Side-chain changes in a nanobody designed against ribosomal protein bS20

A helical surface that mixes aliphatic side chains with polar, acidic and basic ones poses a chemical problem: a binder must cover nonpolar atoms while compensating any polar group that it shields from water. The surface here belonged to small ribosomal subunit protein bS20 from Chloroflexota, and the binder was a 121-residue nanobody. All structures and effects on binding were computed predictions, not measurements.

Target sequence: MPAKKTHKQSVKRNERNHSVLSNTRSIVANARKDLASGDRDTAVESVRLAMRVLDRAVQKGILHKKNASRRKSRLAIHLNNM

Starting nanobody: QVQLVESGGGVVQPGRSLRLSCAASGFTGPIHFMGWYRQAPGKQRELVARILILFDIPNYADSVKGRFTISRDNSKNTMYLQMNSLKPEDTAVYYCAATEDVRSFHYFDHWGQGTQVTVSS

Computed backbone of the complex, before any changes:
């Protein structure tokens, strides 16, 4: 196992993980923005996307399951209170 | 110079299938969303299908769920729309759309020229 190949794969995974985390945060932030806007129909759509993104980040091993569950719960509560 | 080029439109009978392709080029950064919109005569342009690229997460309009499938070739910037069980109500000009901005959830900033799909007996 050449150390060069293993290092290259590790660097590529770190860059992908950062991109996944950055995108996840942006999509959750957009859902929170839509929740704050008062437009329930728009917020439902963006919250649904955010929940699917959180689940996929957990599946990729990039986000901890408890973290994702907490964020999904907070989004659902906000949507329900609209 | 961002370009989106659709292909695969045509005239087909109800119940038949078509596969649309969208070739994307000229992007300087990652594409975050790609999608298909359609516009029938006298109607507003409507979302048909969208895919969040990094996560491979598709969304579909209710009217096409179970009949249409959006997909992408991972080795190319090419997106597809497989349209099965076509109905006369699916007759429209179909547009490929893309955005490089993940926060532009409701807005696409790049559009193709469109390809006509006609479903009639």
């Amino acid at each position: 196992m050449p150390a060069k190949k293993t290092h290259k794969q590790s660097v590529k995974r770190n860059e992908r993980n950062h991109s996944v985390l950055s995108n996840t945060r942006s999509i959750v932030a957009n859902a929170r923005k839509d929740l704050a806007s008062g437009d329930r129909d728009t917020a439902v759509e963006s919250v649904r996307l955010a929940m699917r993104v959180l689940d996929r980040a957990v599946q990729k091993g990039i986000l901890h399951k408890k973290n994702a569950s907490r964020r999904k719960s907070r989004l659902a509560i906000h949507l329900n209170n609209m | 110079q961002v370009q989106l080029v659709e292909s695969g439109g045509g005239v087909v009978q109800p119940g038949r299938s078509l596969r649309l392709s969208c070739a994307a080029s000229g992007f300087t950064g990652p594409i975050h969303f790609m999608g298909w919109y359609r516009q029938a005569p006298g109607k507003q342009r409507e979302l048909v299908a969208r895919i969040l690229i990094l996560f491979d997460i598709p969304n579909y309009a209710d009217s096409v769920k179970g009949r249409f499938t959006i997909s992408r070739d991972n080795s190319k910037n090419t997106m597809y729309l497989q349209m099965n069980s076509l109905k006369p109500e699916d007759t429209a000009v179909y547009y490929c759309a893309a955005t490089e901005d993940v926060r532009s959830f409701h807005y696409f900033d790049h559009w193709g020229q469109g390809t006509q799909v006609t479903v009639s007996s």

Numbering ran sequentially along each chain, not by an antibody scheme. Every change was made in the binder, and each variant was compared with the template, the best design up to that point.

P58K replaced a CDR2 proline whose backbone hydrogen-bonded to target R52. The resulting nanobody was predicted to bind more tightly and became the template. K58 kept the backbone bond, while binder H106 lost its hydrogen bond to target D34. These contacts did not explain the gain, although removing the proline ring may have relaxed the local backbone.

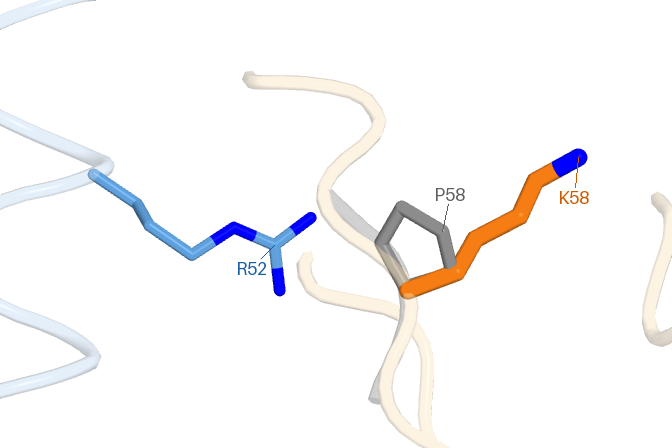
P58K beside target R52, with the old side chain gray, the new one orange and the target blue. Throughout, dashed lines are the polar contacts of just the one model drawn; only those that persist from model to model count as bonds in the text.

L52H altered a CDR2 leucine that grazed target I27, L49 and V53. In predicted binding, this variant underperformed the template. H52 rested against target I27, and binder L54 lost contact with target S19. A polar imidazole probably suited these aliphatic surroundings less well than leucine.

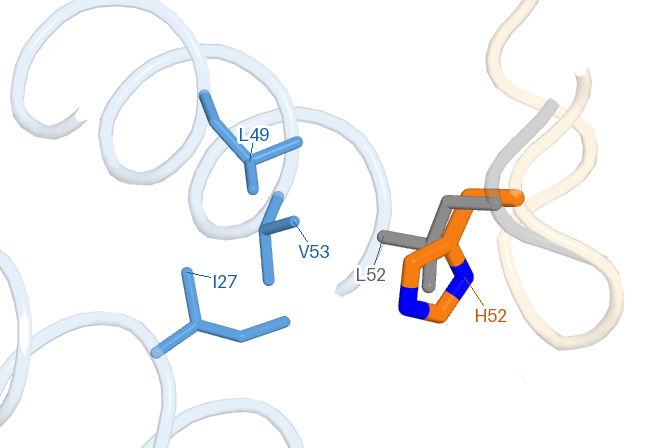
L52H with target I27, L49 and V53.

L54F enlarged a CDR2 residue lying against target S19, V20 and N23. The change weakened the modelled interaction. F54 touched the same residues, binder F55 gained contact with target I27, and binder H106 regained its bond to target D34, so the contacts offered no clear reason for the decline.

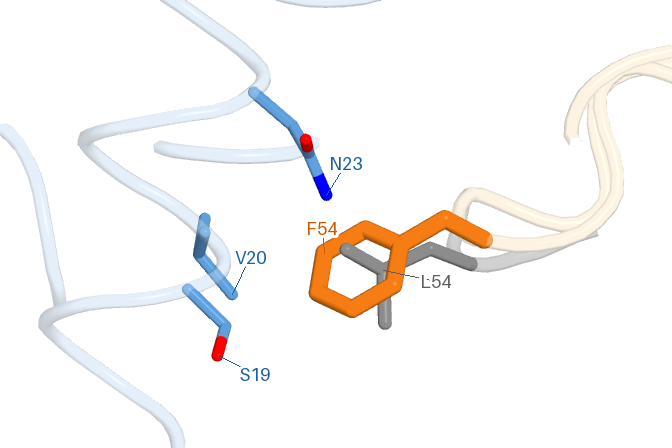
L54F with target S19, V20 and N23.

R103L removed a CDR3 arginine that made a backbone hydrogen bond to target N30. For predicted binding, the change was detrimental. L103 lay against target S26 and N30 without that bond, and binder H106 gained a hydrogen bond to target E45. The new contacts apparently did not make up for losing the long, charged side chain.

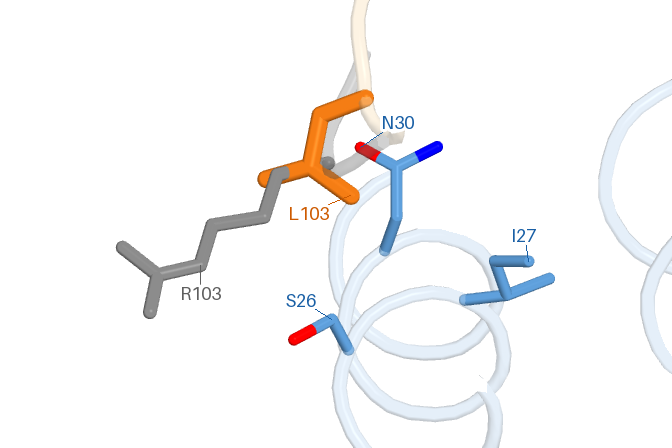
R103L with target S26, I27 and N30.

F105E put a carboxylate in place of a CDR3 ring that covered target E45, S46 and L49. The result was computed to be a looser binder than the template. E105 sat close to the like charge of target E45, and binder F33 lost contact with target L49. Charge repulsion and lost nonpolar packing probably both contributed.

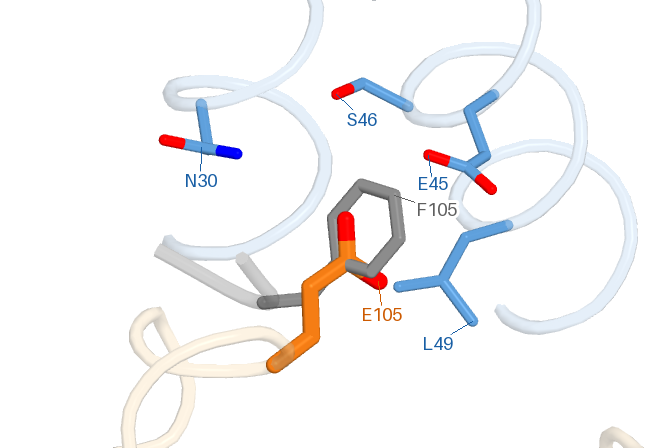
F105E with target N30, E45, S46 and L49.

L52V shortened the leucine that lightly touched target I27, L49 and V53. This variant ranked below the template in predicted binding. V52 only brushed target L49, although binder H106 gained hydrogen bonds to target D34 and S46. Valine preserved the nonpolar character but seemed to lack leucine's reach.

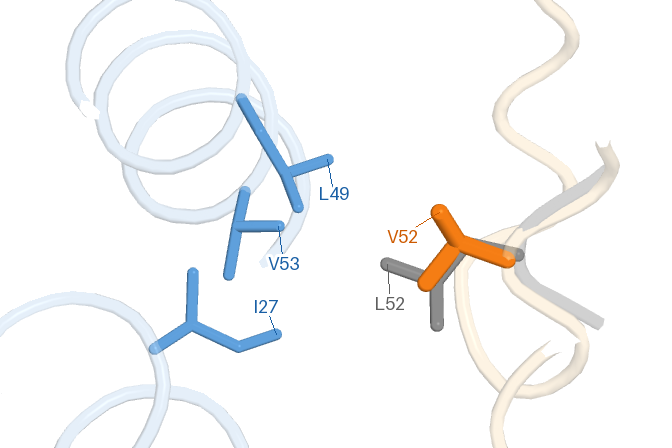
L52V with target I27, L49 and V53.

F55Y added a hydroxyl to a CDR2 residue that contacted target V20, N23 and V53 and made a backbone hydrogen bond to target R56. Its effect was to weaken the predicted interaction. Y55 kept these contacts, leaned on target R56, and hydrogen-bonded to the target at the T24 side chain and the backbone of V20 and T24. Binder R103 gained packing with target N30, while binder L54 left target S19. The new bonds may not have repaid the cost of taking a polar group out of water.

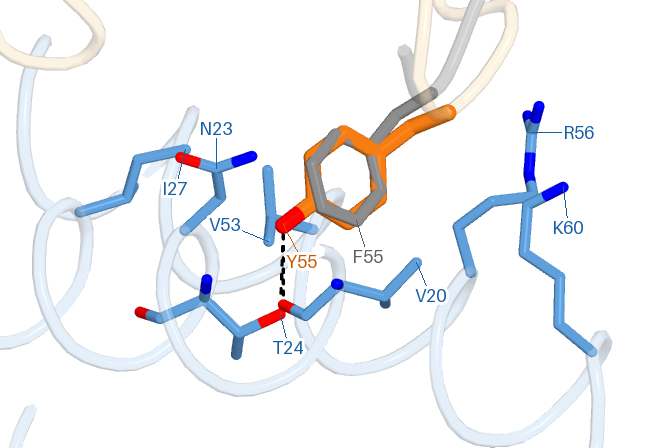
F55Y with target V20, N23, T24, V53 and R56.

K58Y exchanged the lysine whose backbone bonded to target R52. For computed binding, the change was about neutral, and the template kept K58. Y58 made the same bond, and binder R103 settled against target S26 and N30. The similar showing of two such different side chains suggested that the earlier gain came from removing proline rather than adding charge.

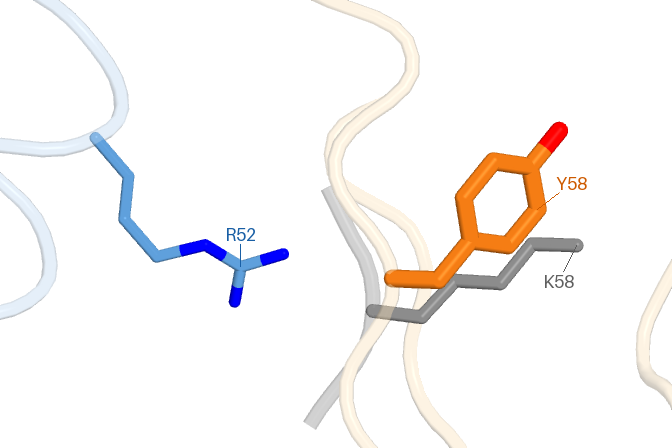
K58Y with target R52.

R103P placed proline at the position that made a backbone bond to target N30. The resulting nanobody was expected to bind more loosely than the template. The bond survived, and binder V102 gained contact with target S26, leaving the loss unexplained by contacts. Since leucine had also fallen short, the arginine side chain itself probably mattered.

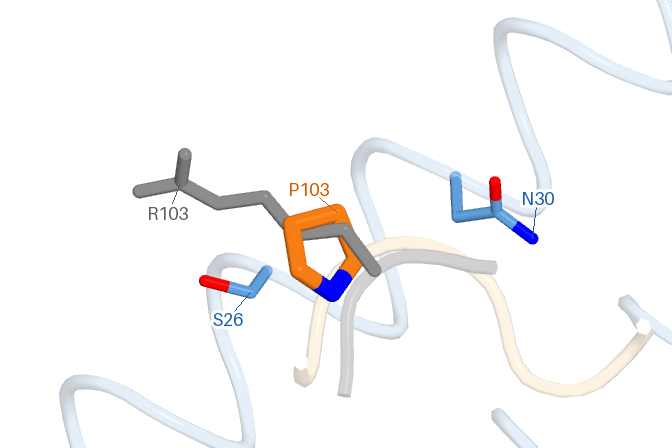
R103P with target S26 and N30.

F55R introduced a positive charge where phenylalanine had met target V20, N23 and V53 and bonded through its backbone to target R56. In predicted binding, it underperformed the template by a wide margin. The variant could not be placed reliably on the target. Burying a charge among valines, near target R56 and K60, was plausibly costly, and the tyrosine result likewise pointed to a preference for a nonpolar ring.

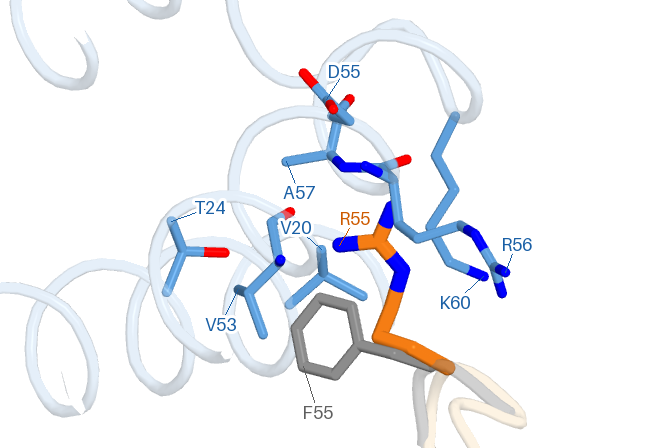
F55R laid onto the template's pose, with target V20, T24, V53, R56 and K60.

F33W enlarged a CDR1 ring that rested on target L49. The change strengthened the modelled interaction and joined P58K in the template. W33 still contacted target L49, while binder R103 gained contact with target S26 and binder L54 lost contact with target N23. The broader indole may have covered the leucine more fully or adjusted the neighboring loops.

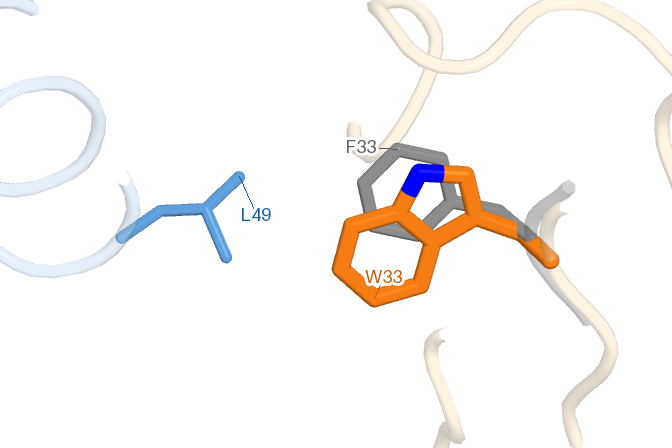
F33W with target L49.

H32M replaced a CDR1 histidine that hydrogen-bonded to target N23. For predicted binding, the change was roughly neutral, and it was not carried forward. M32 only grazed target N23, but binder L54 regained contact with that residue. Either the hydrogen bond contributed little or the restored packing offset its loss.

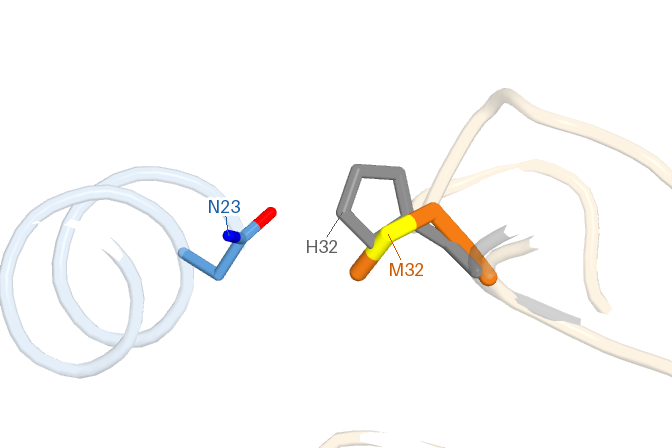
H32M with target N23.

L52W put an indole where leucine had made light contact with target I27, L49 and V53. The result was predicted to be a far looser binder than the template, and no reliable bound arrangement emerged. Tryptophan was probably too bulky for the space. Together with histidine and valine, it suggested narrow limits on both size and polarity at this position.

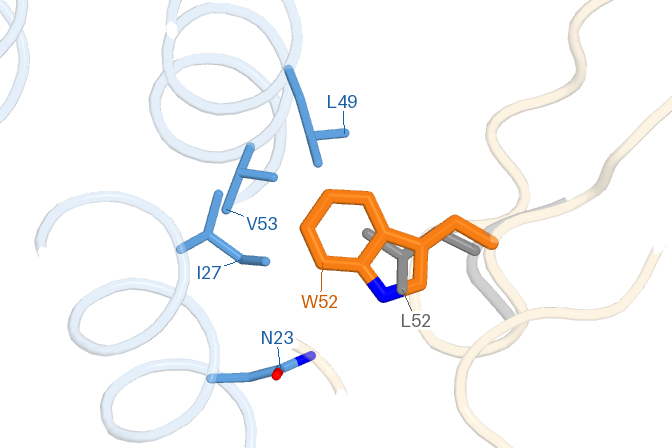
L52W with target N23, I27, L49 and V53.

V102Y replaced a compact CDR3 side chain seated against target N23 and I27. This variant fell far below the template in computed binding. Y102 contacted target N23 and S26 but no longer I27, and binder H32 lost its bond to target N23. The large ring apparently could not occupy valine's place and gave up a nonpolar contact.

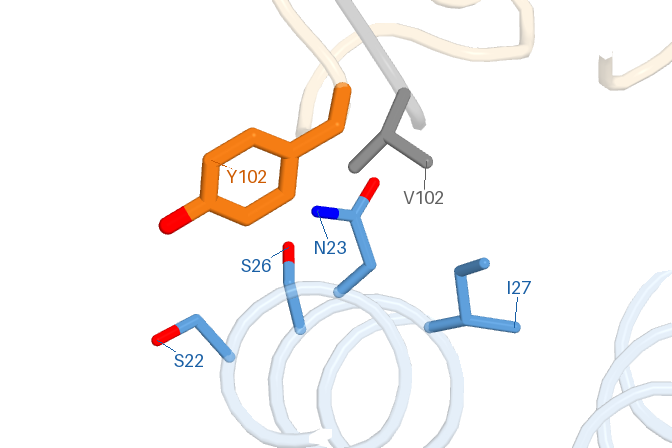
V102Y with target S22, N23, S26 and I27.

H106R changed a CDR3 histidine that had no consistent contact with the target in the template. For predicted binding, the change was beneficial, and it was carried forward. R106 formed salt bridges with target D34 and E45 and a hydrogen bond to the backbone of target T42. Arginine's length and positive charge probably let it span acidic groups that histidine had reached only singly, and only in some designs.

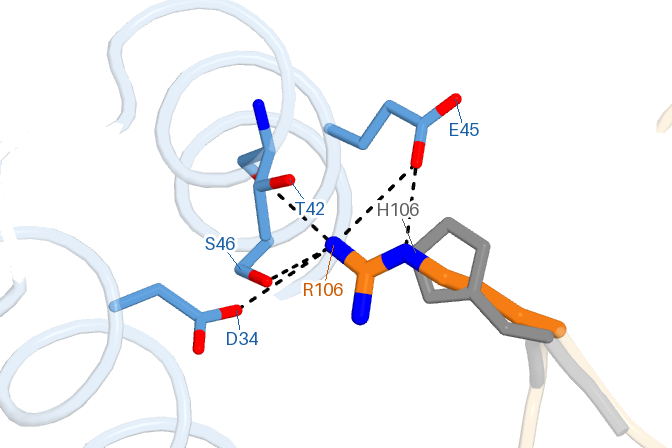
H106R with target D34, T42, E45 and S46.

H32Q substituted an amide for the imidazole bonded to target N23. The resulting nanobody was predicted to bind about as tightly as the template, which retained H32. Q32 also hydrogen-bonded to target N23. Because methionine had fared similarly without that bond, the position appeared tolerant.

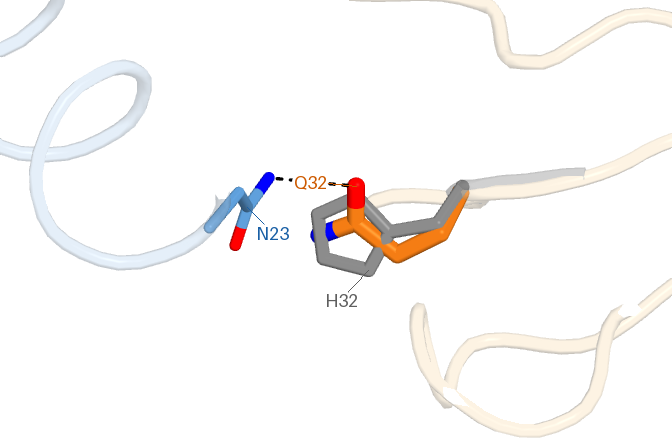
H32Q with target N23.

The best design overall was F33W+P58K+H106R. It was predicted to bind far better than the starting nanobody, and its interface was modelled with confidence.

Final sequence: QVQLVESGGGVVQPGRSLRLSCAASGFTGPIHWMGWYRQAPGKQRELVARILILFDIKNYADSVKGRFTISRDNSKNTMYLQMNSLKPEDTAVYYCAATEDVRSFRYFDHWGQGTQVTVSS

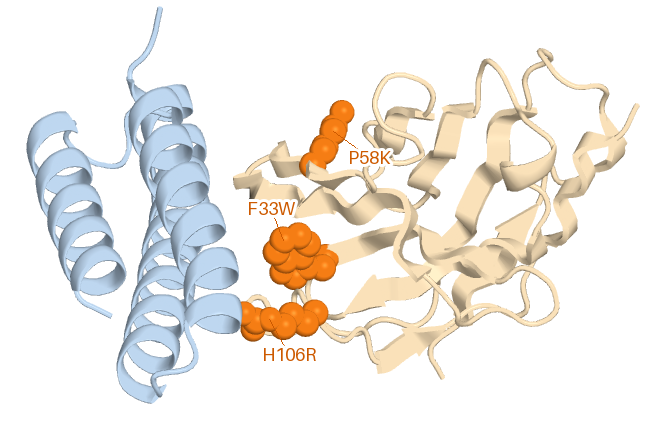
The whole final complex, with the target pale blue, the binder pale orange and the side chains that differ from the start as orange spheres.

Taken together, the predictions favored a closely fitted nonpolar core with complementary charge beside it. In CDR2, binder F55 covered target V20, N23, V53 and R56 and did best as an unsubstituted phenyl ring, while leucine was preferred at binder positions 52 and 54. Binder I57 lay against target R52, V53 and R56 but was never varied. Target L49 was best served by the aromatic binder residues W33 and F105, and target I27 by the compact binder V102. Arginine was favored at binder position 106, facing target D34 and E45, and at position 103, beside target S26 and N30. Binder position 58 bonded through its backbone and accepted lysine or tyrosine in preference to proline, and position 32 accepted histidine, methionine or glutamine.

The predictions most strongly disfavored bulky rings at binder positions 52 and 102 and a positive charge at 55. They also disfavored an acid at 105 next to target E45, a shorter or polar residue at 52, phenylalanine at 54, and a ring hydroxyl at 55, even though that hydroxyl added hydrogen bonds.